Q: What is the target?

A: A WXG100 family type VII secretion target from Streptosporangiaceae. Its site is mostly helical, mixing nonpolar and polar side chains.

Q: The target's sequence is: MPDQLSEWQADMRVIAEAADGIERTLQAVDATCDSSIWAGPAGDRFRDEWAQQRAAIRAALNDVRAQTQEITARVKREEEQRPMGNPSGPRASAY

The starting minibinder is: SLRRSPAARKLIRVIIWLVRNAGAFMPPADRDANRELLEDARESEEDEDVLEGIEEALEILAAL

Here is the predicted structure of the unmutated complex.
Amino acid sequence: MPDQLSEWQADMRVIAEAADGIERTLQAVDATCDSSIWAGPAGDRFRDEWAQQRAAIRAALNDVRAQTQEITARVKREEEQRPMGNPSGPRASAY
Amino acid sequence: SLRRSPAARKLIRVIIWLVRNAGAFMPPADRDANRELLEDARESEEDEDVLEGIEEALEILAAL
Repeated sequence: MPDQLSEWQADMRVIAEAADGIERTLQAVDATCDSSIWAGPAGDRFRDEWAQQRAAIRAALNDVRAQTQEITARVKREEEQRPMGNPSGPRASAY
Repeated sequence: SLRRSPAARKLIRVIIWLVRNAGAFMPPADRDANRELLEDARESEEDEDVLEGIEEALEILAAL
């Protein structure tokens, strides 16, 4: 019977794979618009705007990582404290 | 399907933005994976603005 931690660990793998995919897209944009390929003022403007968006995306991914660590710690505490038969699941604030 | 955790919700919003703004740069395998995540999120999402973003993102992915 899967437990709460095992279910959350499966969800974390999906989240981690999605985050890795996002990083691959960021790298693809960087490579395509590099100044060795796209020089000039329009390219410079794009790269400046892209750098701001890239930073915001990475900040969001860091926030996702912090949230998953918090949920993992809570799930582990609940597994360590749970007697037989208690309901399991993350708390509503973890939604 | 992806859980409704705050982490998953934030990830979905990032994916929507990325498809809208950089979808053509997304590697094909990642496009397929993100489409599945968006489809799963659509089944449980109740926010009409997020649902519109999901539908727009899915339309963009389908056109690539």

How are changes to the binder judged?

A: Every structure and outcome comes from comparing computed models, with nothing measured. Each step is compared with the template, the best design so far.

Q: Leucine 11, in the binder's first helix, rests against target Ile15 and Ala18. Which way does leucine 11 to phenylalanine push predicted binding?

A: Sharply downward. No reliable pose emerges, perhaps because the ring is too bulky.

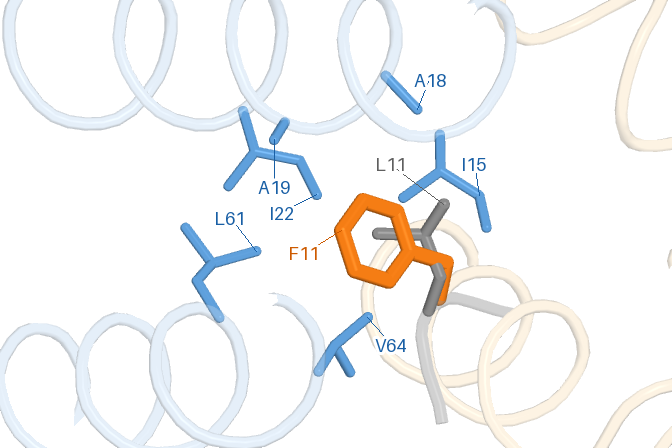
Leucine 11 (gray) to phenylalanine (orange), with target residues in blue, including Ile15 and Ala18. Here and below, any dashes link polar atoms that lie close in one sampled model; only those that persist from model to model count as bonds in the text.

Q: Alanine 22, in the same helix, grazes target Thr25 and Val29. Does alanine 22 to glycine diminish predicted binding?

A: Yes, greatly. The binder has no dependable placement; flexible glycine may destabilize the helix.

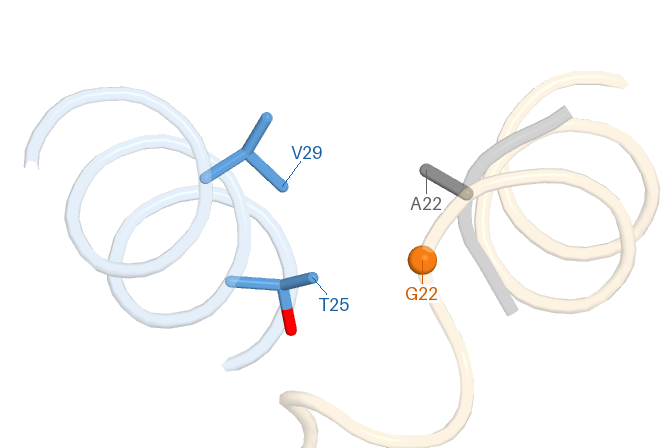
Alanine 22 to glycine, near target Thr25 and Val29.

Q: Isoleucine 15 and leucine 18 both meet target Ile22, the leucine also Thr25. Would isoleucine 15 to tyrosine with leucine 18 to lysine be worth keeping?

A: No, predicted binding declines steeply, leaving no trustworthy pose. Bulk or charge could disrupt this nonpolar patch.

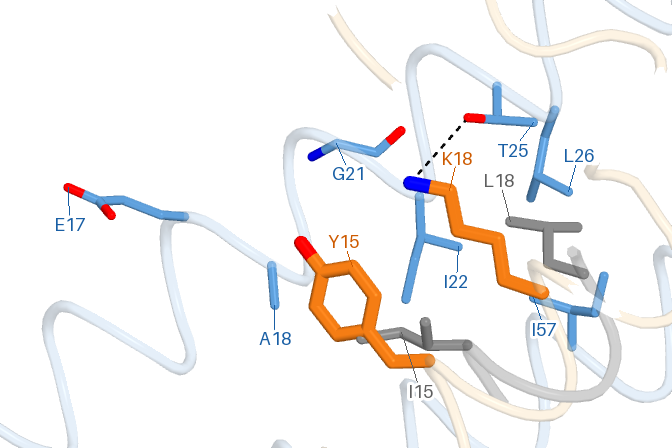
Isoleucine 15 to tyrosine and leucine 18 to lysine, around target Ile22.

Q: Valine 14 also touches target Ile22. Where does valine 14 to glutamine send predicted binding?

A: Downward. Glutamine hydrogen-bonds to target Gln53 and meets Ile57, but probably pays for bringing an amide into nonpolar surroundings.

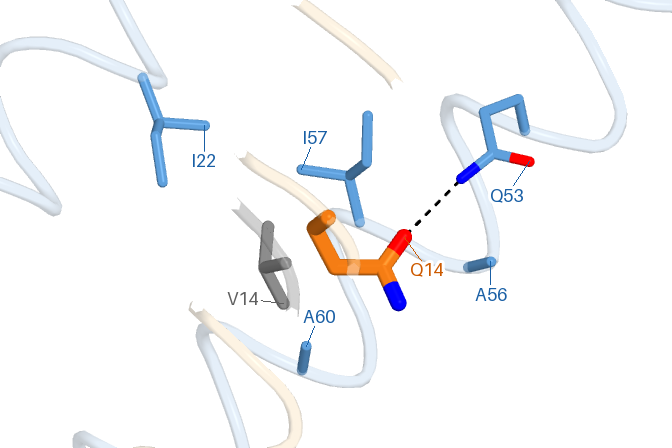
Valine 14 to glutamine, near target Ile22, Gln53 and Ile57.

Q: Tryptophan 17, in the first helix, lies against target Trp50, Gln53 and Ile57. Is predicted binding diminished by tryptophan 17 to arginine?

A: No, it is enhanced, and this becomes the template. Arginine keeps Ile57 and hydrogen-bonds to Gln53, suggesting that a polar tip on a long chain suits this spot. Binder Arg3 also gains a salt bridge to target Glu7, while binder Asp30 loses one to target Arg24.

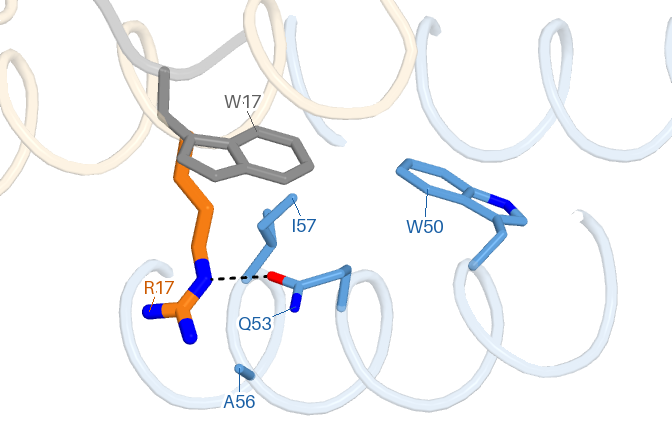
Tryptophan 17 to arginine, near target Trp50, Gln53 and Ile57.

Q: Phenylalanine 25, in a binder loop, contacts target Val29, Thr32, Trp38 and Phe46. Is phenylalanine 25 to asparagine worth adopting?

A: Yes, modelled binding improves, so it joins the template. Asparagine leaves the aromatic residues, keeps Val29 and hydrogen-bonds to Thr32, whose hydroxyl may prefer a polar partner.

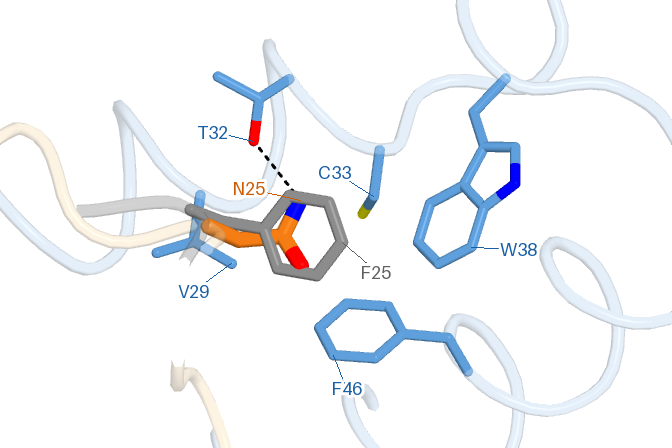
Phenylalanine 25 to asparagine, near target Val29 and Thr32.

Q: Leucine 2, in the opening loop, touches target Asp11, Val14 and Ile15. Which way does leucine 2 to tyrosine move predicted binding?

A: Downward. Tyrosine gains a backbone hydrogen bond to Asp11 but leaves Val14. Binder Arg3 loses contacts too, though the cause of the decline is unclear.

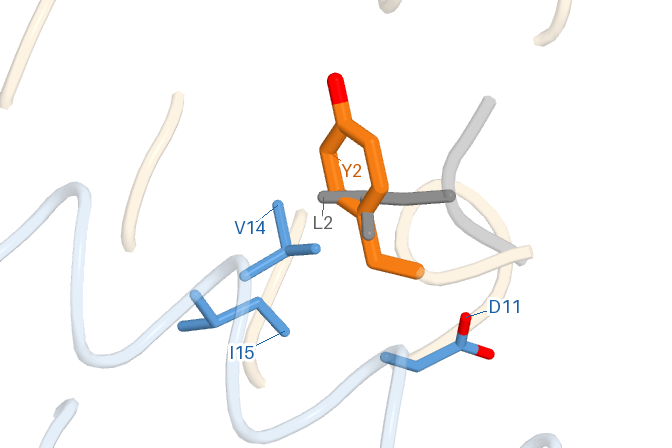
Leucine 2 to tyrosine, near target Asp11, Val14 and Ile15.

Q: Leucine 37, in the second helix, just brushes target Ala18. Does leucine 37 to lysine weaken predicted binding?

A: No, it is about level, and the template stays. Lysine is equally peripheral, which probably explains this.

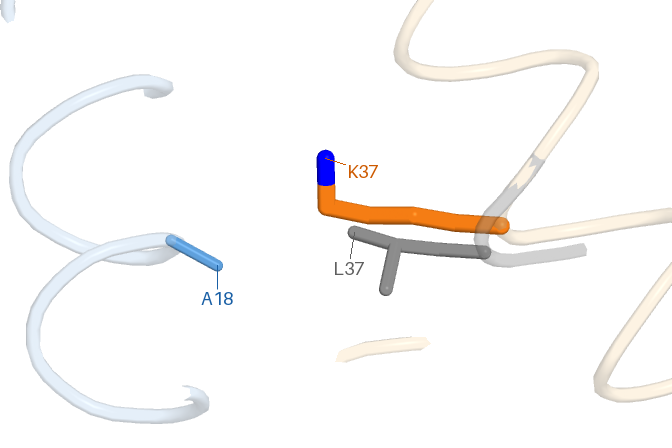
Leucine 37 to lysine, near target Ala18.

Q: Arginine 17 hydrogen-bonds to target Gln53 and touches Ile57. Would arginine 17 to glutamine be worth keeping?

A: Not especially; predicted binding barely changes, so arginine stays. Glutamine makes both contacts, suggesting that the charge is dispensable.

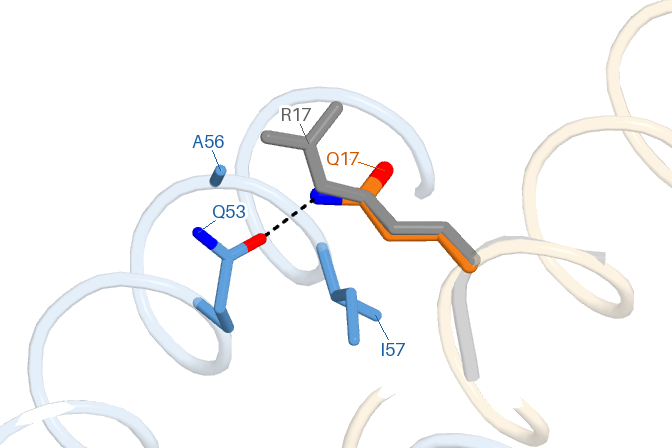
Arginine 17 to glutamine, near target Gln53 and Ile57.

Q: Alanine 22 now meets target Trp50, while aspartate 49, in the third helix, has no steady target partner. Where does alanine 22 to proline with aspartate 49 to glutamate push predicted binding?

A: Downward. Proline touches target Val29 and Trp50, glutamate stays unengaged, and binder Arg3 loses contacts. Proline may distort the helix, but neither change is isolated.

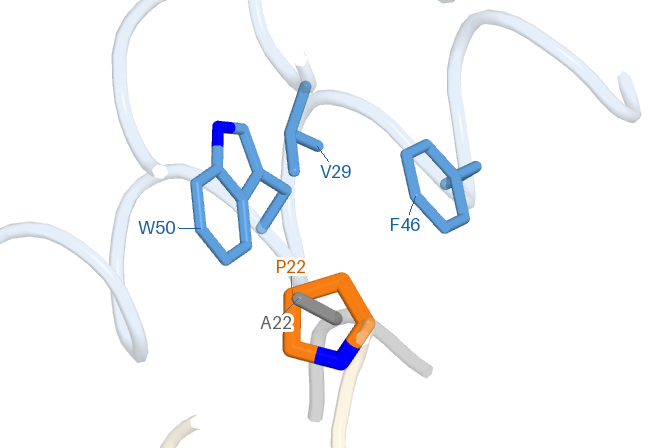
Alanine 22 to proline, near target Val29 and Trp50.

Q: Alanine 7, in the first helix, touches target Gln67; aspartate 30, in the second, hydrogen-bonds to target Thr25. Does alanine 7 to leucine with aspartate 30 to serine diminish predicted binding?

A: No, it is much the same, and neither is kept. Leucine adds target Met12, Ile15 and Val64, and serine preserves the hydrogen bond. Losses in the binder's opening loop may offset the gains.

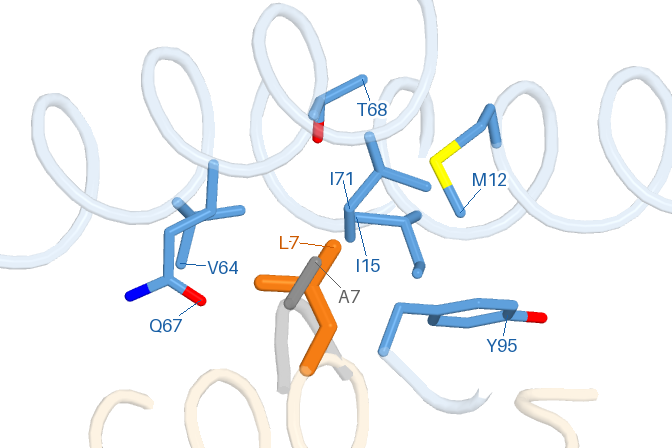
Alanine 7 to leucine, near target Met12, Val64 and Gln67.

Q: Leucine 2 contacts target Asp11, Val14 and Ile15; arginine 3 forms salt bridges with target Glu7 and Asp11. Is leucine 2 to isoleucine with arginine 3 to lysine worth adopting?

A: No, computed binding declines. Isoleucine retains its neighbors, but lysine finds no steady partner. Arginine's forked tip may span the acids better, though either change could contribute.

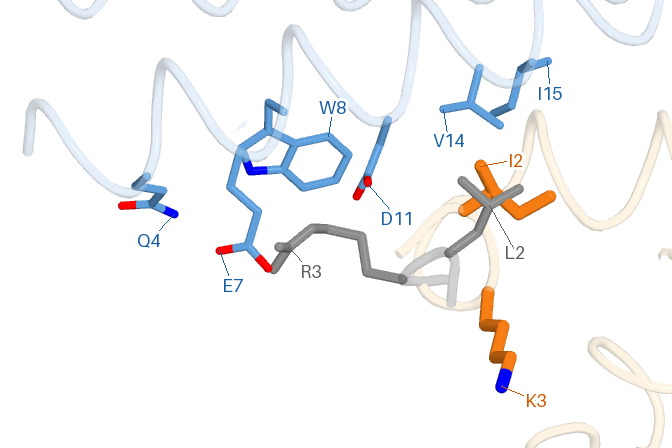
Leucine 2 to isoleucine and arginine 3 to lysine, near target Glu7 and Asp11.

Q: Starting from those same leucine contacts, which way does leucine 2 to phenylalanine push predicted binding?

A: Hardly anywhere, so leucine remains. Phenylalanine keeps them and adds a backbone hydrogen bond to target Asp11. Binder Arg3 loses the same contacts as with tyrosine, so that loss alone cannot explain tyrosine's decline.

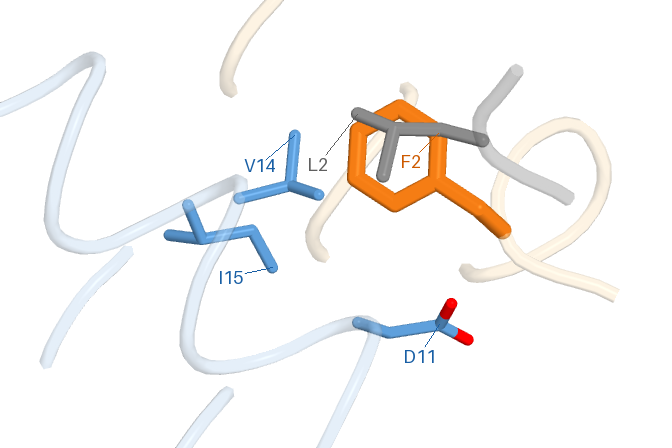
Leucine 2 to phenylalanine, near target Asp11, Val14 and Ile15.

Q: Leucine 37 skims target Ala18. Is predicted binding diminished by leucine 37 to isoleucine?

A: No, it holds about steady, and the template stands. Isoleucine also hardly reaches Ala18, again suggesting a minor position.

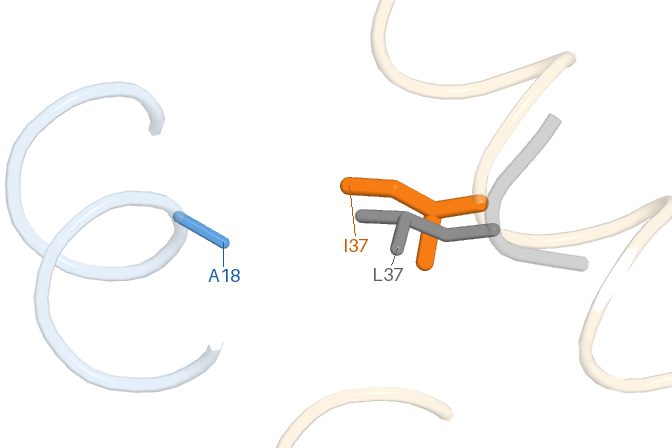
Leucine 37 to isoleucine, near target Ala18.

Q: Arginine 3 pairs with target Glu7 and Asp11, and aspartate 30 with target Thr25. Would arginine 3 to lysine with aspartate 30 to tyrosine be worth keeping?

A: No, predicted binding falls sharply. The pose shifts and neither new residue holds a contact. Losing both polar anchors may be responsible.

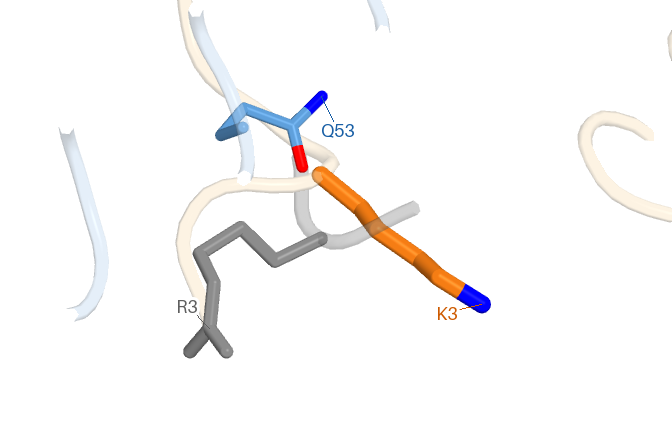
Arginine 3 to lysine, with the old binder overlaid on the new pose and target Gln53 drawn.

Q: Besides those acids, arginine 3 touches target Trp8. Where does arginine 3 to glutamine alone send predicted binding?

A: Downward. Glutamine makes no lasting contact, plausibly lacking the reach and charge needed.

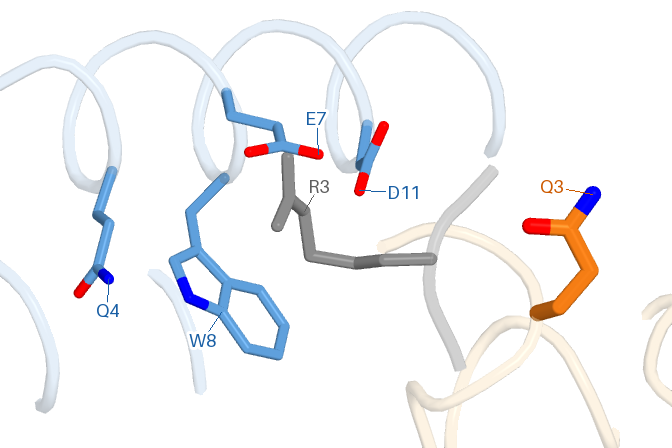
Arginine 3 to glutamine, near target Glu7, Trp8 and Asp11.

Q: Leucine 2 sits against target Asp11, Val14 and Ile15. Does leucine 2 to glutamine diminish predicted binding?

A: No, it is essentially undiminished; the template keeps leucine. Glutamine disengages and binder Arg3 loses contacts, so the contacts do not explain this tolerance.

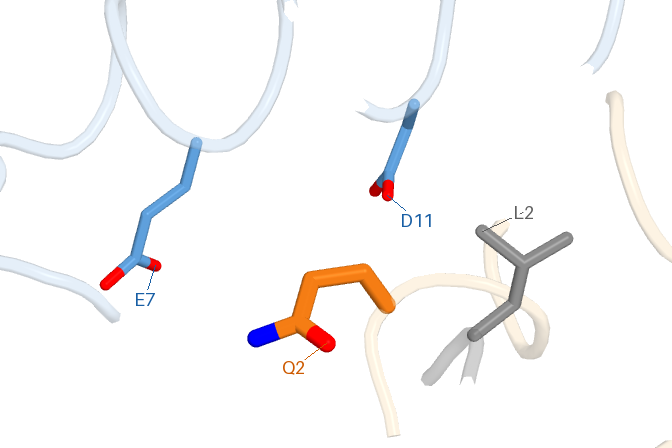
Leucine 2 to glutamine, with the old binder overlaid on the new pose and target Glu7 and Asp11 drawn.

Q: Valine 14 meets target Ile22, Ala60 and Leu61; methionine 26, in a binder loop, meets target Thr25. Is valine 14 to alanine with methionine 26 to phenylalanine worth adopting?

A: Yes, predicted binding improves, and both enter the template. Alanine only grazes target Ile57, Ala60 and Leu61, while phenylalanine keeps Thr25. Binder Ala7 and Leu11 gain target Ile15 and Val64, respectively. The helix may settle better, but neither change can take sole credit.

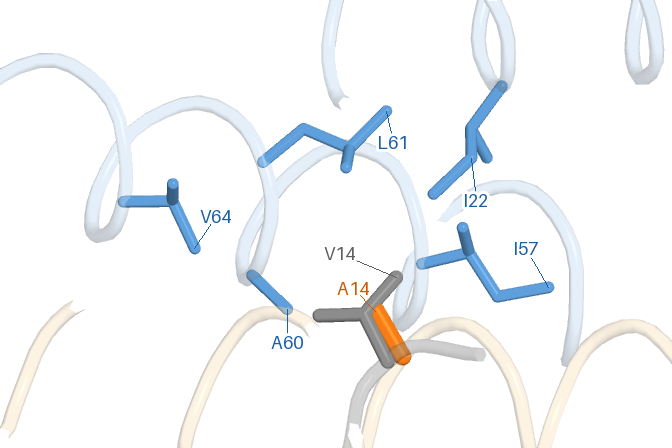
Valine 14 to alanine, near target Ile22, Ala60 and Leu61.

Q: Which design is best overall?

A: The one carrying Ala14, Arg17, Asn25 and Phe26. It is predicted to bind far better than the start, with a confidently modelled interface.

Its sequence is: SLRRSPAARKLIRAIIRLVRNAGANFPPADRDANRELLEDARESEEDEDVLEGIEEALEILAAL

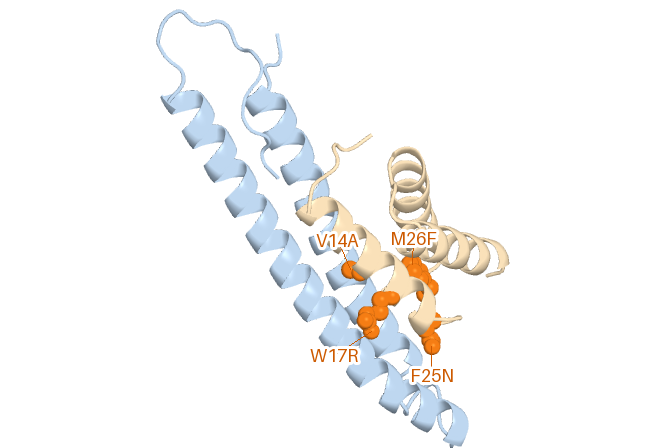
The final complex, with the target pale blue, the binder pale orange and changed side chains as orange spheres.

Q: What does this target want from a binder?

A: The predictions favor an aliphatic helix face, with binder Leu11, Ile15 and Leu18 covering the patch around target Ile15, Ile22 and Ile57, and small nonpolar residues at binder positions 14 and 22.

Around that core, they favor polar partners: binder Arg3 for target Glu7 and Asp11, arginine or glutamine at binder position 17 for target Gln53, and binder Asn25 beside target Thr32. Binder Phe26 and a small hydrogen-bonding residue at 30 meet target Thr25, though neither position is changed alone. Binder position 37 is tolerant, and position 2 partly so.

They disfavor tyrosine at binder position 2, glutamine at 3 or 14, phenylalanine at 11 and glycine at 22. Lysine at 3 or 18, tyrosine at 15 or 30 and proline at 22 are also suspect, but only from paired changes.